User: The target is an ECF-subfamily RNA polymerase sigma-70 factor from Chitinophaga, and the binder is a nanobody. How does the starting design sit?

Target: MRDENLSISELLVRTADGDETAFAQIHQHYWNEVYALALAFLKSPALAEDIIQEVFIKLWLKRTQLTEIQEFTPYLMVMVRNEIISHLRKAATRQKQLEQYSNGSLSLQELPAASITETTAVINSALASLPPKQQQIFAMSREQGLSHEAIAAQTGLSKKTVANTITIALNAIRTYLHRNGYLYWTGIPLLIKAFQNF

Starting nanobody: QVQLQESGGGLVQAGGSLRLSCAASGSISSNTLMGWYRQAPGKQRELVAVIFDVLINYADSVKGRFTISRDNAKNTVYLQMDSLRPEDTAVYYCNAWDLSSDSESYWGQGTQVTVSS

Here is the predicted structure of the unmutated complex.
Amino acid sequence: MRDENLSISELLVRTADGDETAFAQIHQHYWNEVYALALAFLKSPALAEDIIQEVFIKLWLKRTQLTEIQEFTPYLMVMVRNEIISHLRKAATRQKQLEQYSNGSLSLQELPAASITETTAVINSALASLPPKQQQIFAMSREQGLSHEAIAAQTGLSKKTVANTITIALNAIRTYLHRNGYLYWTGIPLLIKAFQNF
Amino acid sequence: QVQLQESGGGLVQAGGSLRLSCAASGSISSNTLMGWYRQAPGKQRELVAVIFDVLINYADSVKGRFTISRDNAKNTVYLQMDSLRPEDTAVYYCNAWDLSSDSESYWGQGTQVTVSS
Repeated sequence: MRDENLSISELLVRTADGDETAFAQIHQHYWNEVYALALAFLKSPALAEDIIQEVFIKLWLKRTQLTEIQEFTPYLMVMVRNEIISHLRKAATRQKQLEQYSNGSLSLQELPAASITETTAVINSALASLPPKQQQIFAMSREQGLSHEAIAAQTGLSKKTVANTITIALNAIRTYLHRNGYLYWTGIPLLIKAFQNF
Repeated sequence: QVQLQESGGGLVQAGGSLRLSCAASGSISSNTLMGWYRQAPGKQRELVAVIFDVLINYADSVKGRFTISRDNAKNTVYLQMDSLRPEDTAVYYCNAWDLSSDSESYWGQGTQVTVSS
């Protein structure tokens, strides 16, 4: 029996070639981390398991591109974050519809359902007021999976400037989500049920 | 290796405010789950607030009174604590879970918050 503990890099190469066993090992390697992250924000074991399934299905469907990712773990956690956002938006939409119904409305107002493409569009809309260079830096980190060091090298900026730019972008996204009624993410008194029990 | 240093704790009267800071030595990536936990005497450590990327969540007992924020350029996480109550009395710990490496978790030494009635 040989050592079965291949590196994540080796497993990604084999997965890109269609090796389902290599993919299963990647899934097993990250299961606990993805589950814990999803549970921290969704507070539901069932929803956390759905996040794992949804993320890993998407990874398998794009498996031929996995070797292009410079830092896989951060890339994976951005996919997990996006699925968590999608579920939180669905919960907020259901709560808003129920409140309109309870307030004596004769019809339930239909709100758009979140999708992975729609989540990317929301994030991009939130970033629209930032300078194009800052939008580019954020996309390099979150959509392309580049390290801060790689971004600094490609843009000619310091790593500190890259980190500050990402902080600015995250704050803009949080502000946009709050202002546009997607979710209450802070301690504001009128909270949605998705944030009730942590 | 990351070391976390909490500050801003102290004695305050009920209804008052405190701002906790957690400064990290070394680099903290945007793929780090940061949080504040607290432990009252004789109780288990409990989650107060977490922040990851754009996601923020709070314990029910602090919603509407506490605000978590993060400044990646300063490697610092903050907890603004308003409308403090005696039941908020505890040692407050900062935690960082770096999901971009070997999944390492780091804790600070804690800072005491005491709310008198």

Model: Every structure and binding outcome here is a prediction from modelled complexes, not a measurement. Numbering is sequential along each chain, not an antibody scheme.

The binder's L33, V50, F52 and L55 cover a hydrophobic patch around the target's helical L37 and F41, while its D53 forms a salt bridge with target R81. Its CDR1 and CDR3 loops reach target E33, A36, P74 and M77.

User: Does V54->I + W97->K + S100->A weaken or strengthen the binder's grip?

Model: It is predicted to weaken it. In the starting design, V54 in CDR2 grazes target R81 and I85, while in CDR3, W97 rests on target E33 and A36 and S100 on P74. The candidate has no reliable pose, so although lysine could in principle pair with E33, nothing shows that it does.

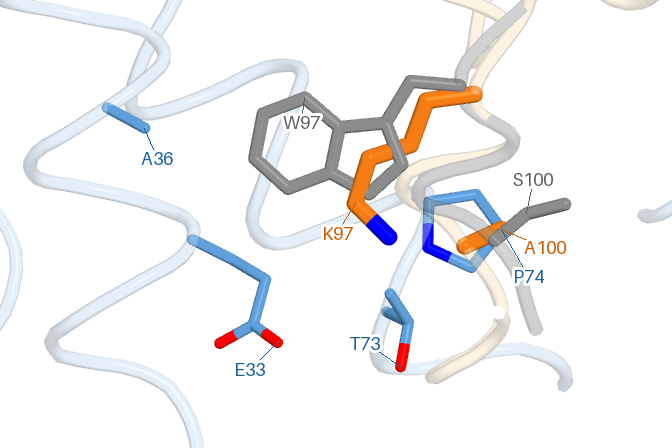
W97->K and S100->A on the earlier pose near target E33, A36 and P74, with old side chains gray, new ones orange and target residues blue. Throughout, dashed lines are the polar contacts of just the one model drawn; only those that persist from model to model count as bonds in the text.

User: I only have budget for improvements. Does N31->F + D53->N + S100->T qualify?

Model: It doesn't; predicted binding goes down. N31, in CDR1, and S100 both touch target P74 in the incumbent. Neutral asparagine cannot keep D53's salt bridge to target R81, a plausible cost, but the candidate's placement is uncertain and no swap is isolated.

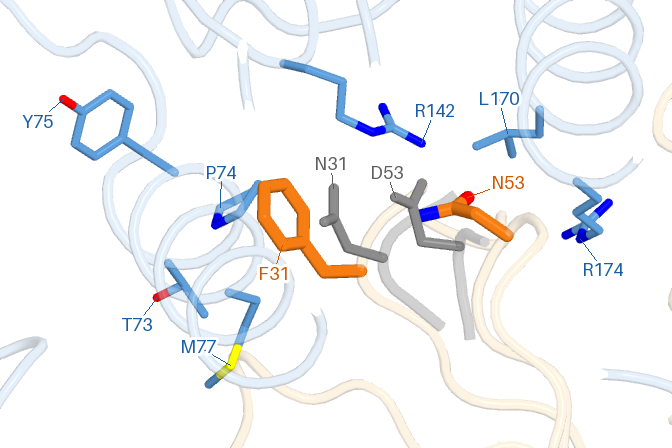
N31->F and D53->N on the earlier pose near target P74, M77 and R142.

User: What is the expected effect of F52->Y + D53->G + L99->R?

Model: It is expected to diminish binding, with no dependable pose. The incumbent's F52 lies against target L37, F41 and R81, and its L99 against L37 and M77. Adding polarity and charge to these greasy contacts may be costly, as may losing D53's salt bridge.

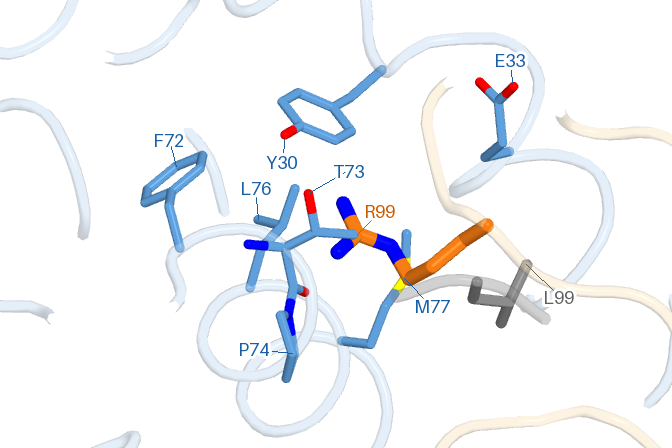
L99->R on the earlier pose near target E33, T73 and M77.

User: Does E104->S loosen or tighten the grip?

Model: The prediction is a looser grip. E104, in CDR3, has no persistent target contact in the incumbent, and the candidate cannot be placed confidently, so contacts don't explain this.

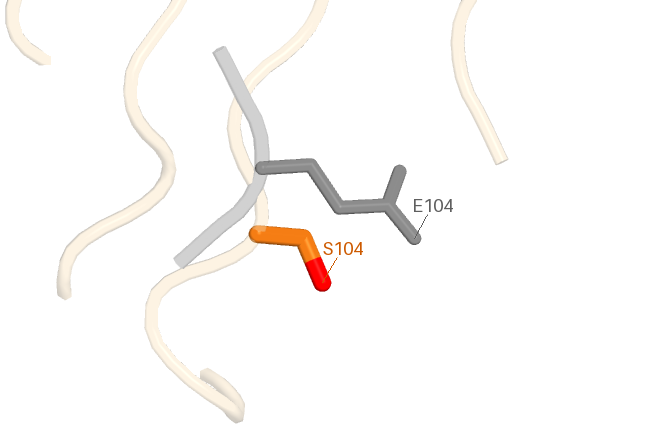
E104->S, with no target residue close enough to draw.

User: Does D53->N + L55->G + Y58->E make the cut?

Model: It doesn't; computed binding falls, and the pose is unresolved. Besides neutralizing D53, this removes the CDR2 leucine that sits against target F41, R81 and I84, probably leaving a gap. Y58 only brushes target K43 and W185. Any of these swaps could contribute.

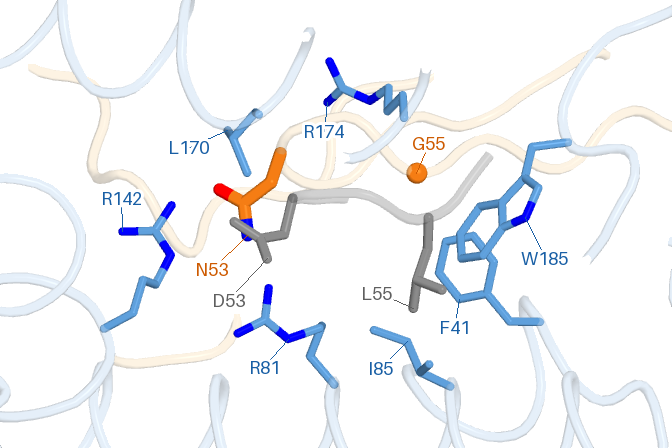
L55->G and D53->N on the earlier pose near target F41, R81 and I85.

User: What should I expect from L33->V + N57->W + W97->G?

Model: Expect diminished binding, again without a trustworthy pose. The incumbent's L33 reaches target L37 and F41, and its N57 hydrogen-bonds to the backbone of target A40. Valine has less reach, tryptophan may be too bulky for that bond, and glycine offers no side chain to target E33 and A36, but their effects cannot be separated.

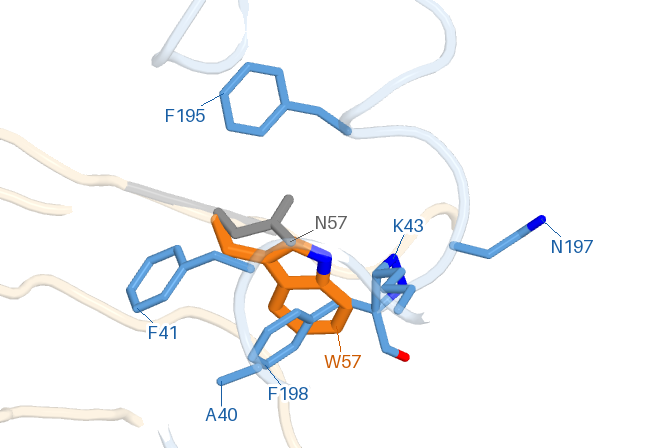
N57->W on the earlier pose near target A40, F41 and K43.

User: Is the grip weaker or stronger with L55->M?

Model: Weaker, as modelled. Methionine is still hydrophobic, but branched leucine may fit better among target F41, R81 and I84. That is tentative, since the candidate has no convincing pose. The starting design remains the incumbent.

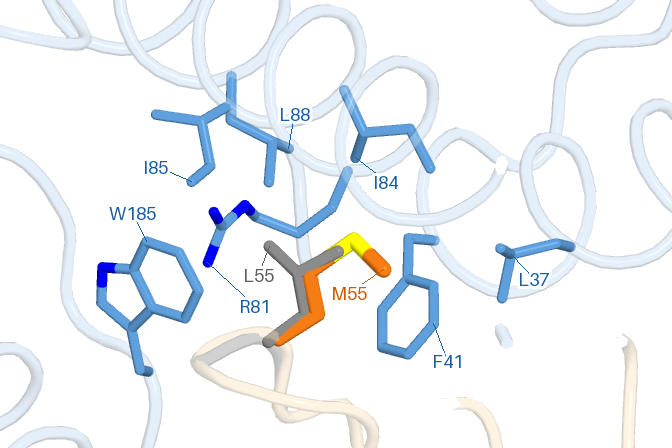
L55->M on the earlier pose near target F41, R81 and I84.

User: Does N31->L + T32->S + W97->L earn a place in my budget?

Model: It does; predicted binding rises sharply, and this candidate becomes the incumbent. L31 keeps the contact with target P74 and adds R142, perhaps because leucine suits the nonpolar proline ring and arginine stem. L97 only skims target A36, where tryptophan lay against both A36 and E33. Position 32 makes no lasting contact either way.

The binder also shifts. Its V54 now meets target R81 and L177 and forms a backbone hydrogen bond to R174, and its framework K63 is no longer near the like-charged target K43. The credit belongs to the swaps as a group.

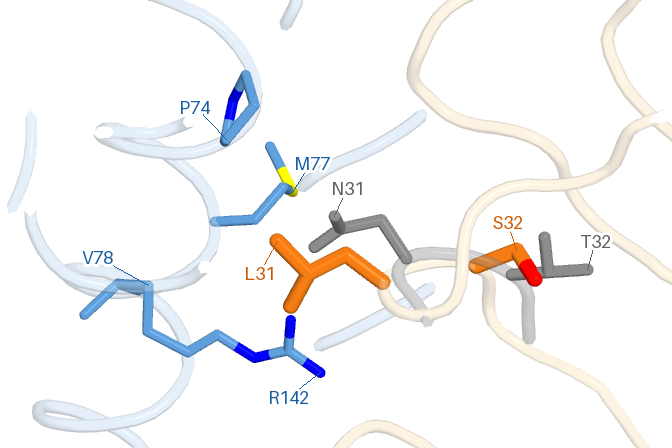
N31->L and T32->S near target P74, M77, V78 and R142.

User: What is the outlook for L31->F + E104->T?

Model: It is expected to diminish binding greatly. F31 adds target V78 to P74 and R142, but the binder's L33 loses target L37. The larger ring may disturb neighboring packing. Position 104 stays clear of the target.

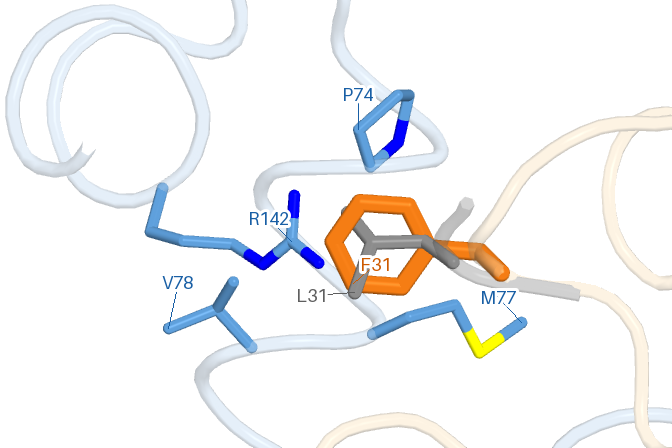
L31->F near target P74, M77, V78 and R142.

User: Does L31->F + E104->S weaken or strengthen the hold?

Model: It is predicted to weaken it. F31 now reaches target M77 as well as V78, but the binder's S30 loses its hydrogen bond to target R142. The drop is smaller than with threonine at 104, which contacts don't readily explain, as neither residue holds on to the target. In both candidates, extra contacts at 31 come with a loss next door.

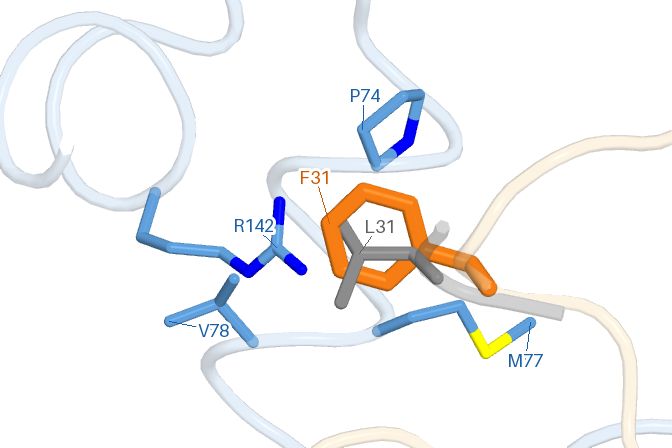
L31->F near target P74, M77, V78 and R142.

User: Does L31->V + V50->Y qualify as an improvement?

Model: It doesn't; modelled binding goes down. V31 keeps target P74 but trades R142 for M77. In CDR2, Y50 keeps valine's contacts with target A40 and F41 and adds a hydrogen bond to A40's backbone. The pose moves, however: the binder's S30 and D53 lose their hydrogen bond and salt bridge to target R142, and its L33 leaves L37. Those losses probably outweigh the new bond.

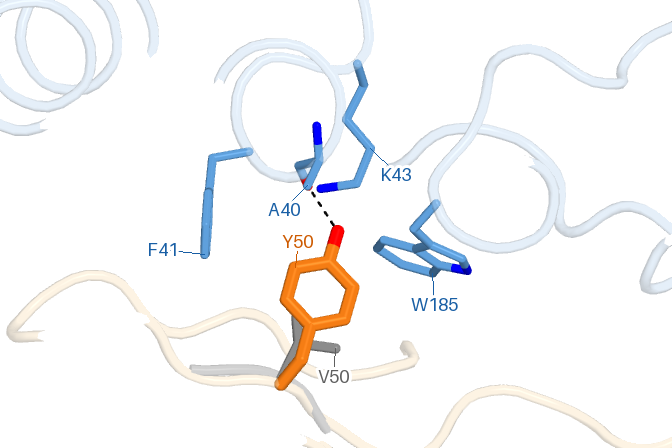
V50->Y near target A40, F41 and K43, with the old binder laid onto the new pose.

User: What is the expected effect of L99->V + S105->T?

Model: It is expected to enhance binding, so both CDR3 swaps carry forward. V99 keeps target M77 and lets go of E33, which the binder's L97 picks up. Position 105 has no stable contact before or after. The binder's L55 gains target W185 but loses R81, and its V54 loses R81 and L177. A smaller side chain at 99 may let the loop settle, though this mixed exchange gives no clear explanation.

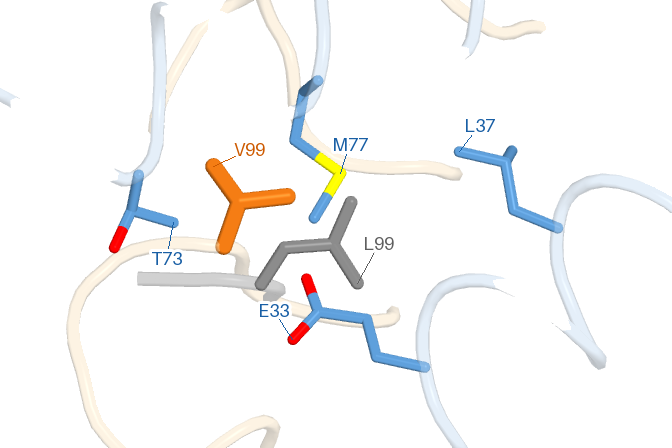
L99->V near target E33, L37, T73 and M77.

User: On this incumbent, does E104->S weaken or strengthen the grip?

Model: It is predicted to strengthen it, giving a new incumbent. Glutamate makes no steady contact, whereas S104 sits against target E33 and hydrogen-bonds to it, taking over from the binder's S103. A neutral hydroxyl plausibly suits an acid that would repel glutamate. The binder's V99 also gains target Y30, its V54 regains L177, and its S30 adds a backbone hydrogen bond to R142.

The same swap lowers predicted binding in the starting design, so its value seems to depend on the surrounding residues and pose.

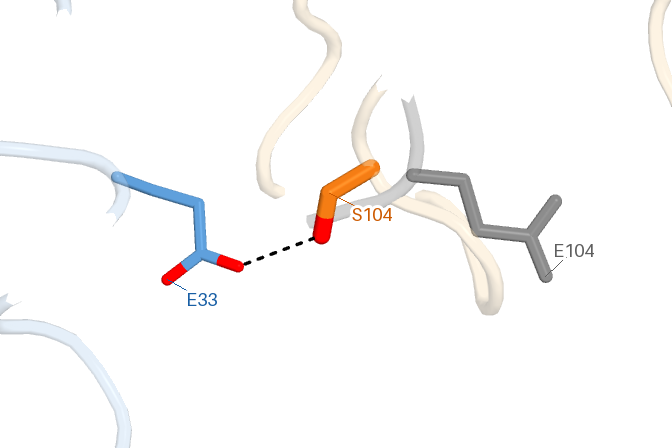
E104->S beside target E33.

User: Is F52->Y + V99->M + S104->R worth the budget?

Model: It isn't; predicted binding drops steeply. Y52 keeps target L37, F41 and R81 but exchanges packing against M77 for hydrogen bonding to the target backbone there. R104 forms a salt bridge with target E33 and hydrogen bonds to H29. Meanwhile M99 lacks valine's contact with target T73, and the binder's S30 loses its backbone bond to R142. The new polar contacts may not repay the cost of burying those groups, but no swap can be singled out.

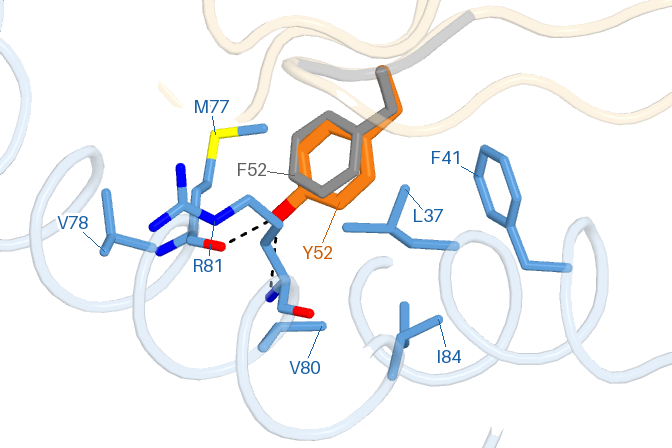
F52->Y near target L37, F41, M77 and R81.

User: What should I expect from S30->F?

Model: Expect greatly diminished binding. In CDR1, S30 hydrogen-bonds to target R142 and H148. Phenylalanine leans on those residues and S141 but makes none of the bonds. The binder's S100 gains target T73, while its framework N72 and A73 lose their packing against target A163 and N164. This lone swap suggests that the site needs a small polar side chain.

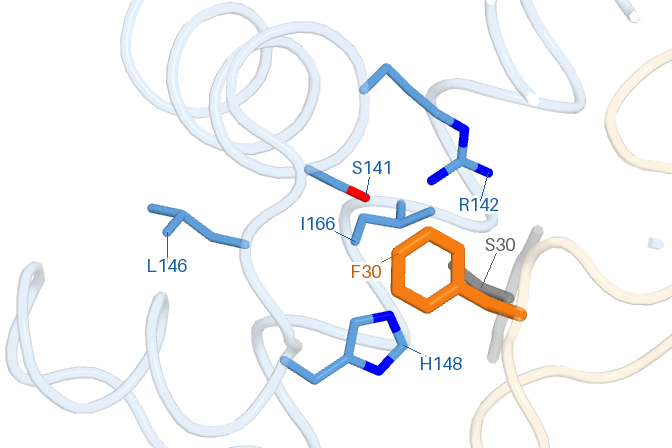
S30->F near target S141, R142 and H148.

User: Does L31->N + V99->L + S104->E loosen or tighten the grip?

Model: It is predicted to loosen it greatly, leaving no credible pose. In the incumbent, L31 nestles against target P74, M77, V78 and R142, V99 against target Y30, E33, T73 and M77, and S104 bonds to E33. Restoring the starting residues here suggests that these positions matter collectively, since S32, L97 and T105 are not enough without them.

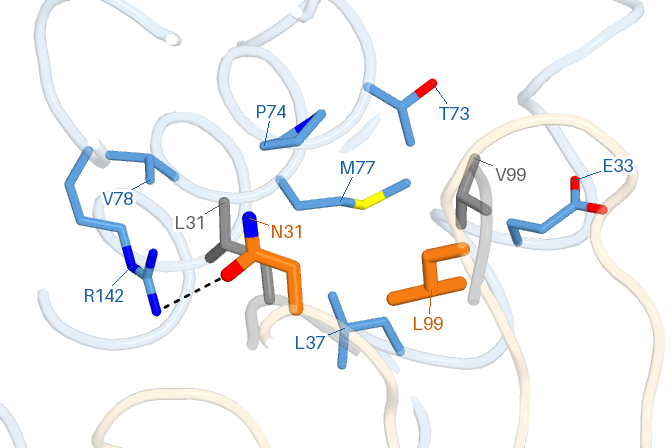
V99->L and L31->N near target E33, P74, M77 and R142.

User: Which design is best overall, and what does this target want?

Model: The incumbent, carrying N31->L + T32->S + W97->L + L99->V + E104->S + S105->T, is predicted to bind far better than the start, with a confidently modelled interface.

Final nanobody: QVQLQESGGGLVQAGGSLRLSCAASGSISSLSLMGWYRQAPGKQRELVAVIFDVLINYADSVKGRFTISRDNAKNTVYLQMDSLRPEDTAVYYCNALDVSSDSSTYWGQGTQVTVSS

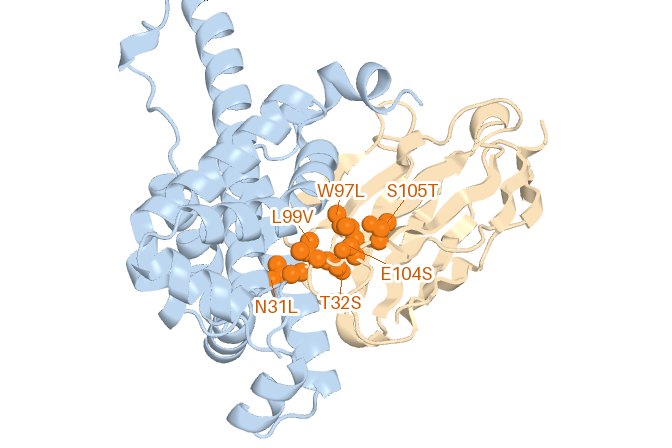
The whole final complex, with the target pale blue, the binder pale orange and side chains that differ from the start as orange spheres.

The predictions favor a hydrophobic center, with binder L33, V50, F52 and L55 around target F41, and modest aliphatic side chains at binder 31, 97 and 99 along target E33, L37, P74 and M77. Around that center they favor specific polar partners: binder S30 for target R142 and H148, an acid at 53 for R81 and R142, N57 for the A40 backbone and, in this setting, S104 for E33.

They argue against phenylalanine at binder 30 and, less firmly, at 31, and against shortening or reshaping the leucine at 55. Candidates lacking D53 also fare worse, though always with other swaps present. Above all, the predictions disfavor adding bulk or new bonds at the expense of the binder's hold on target R142 and L37.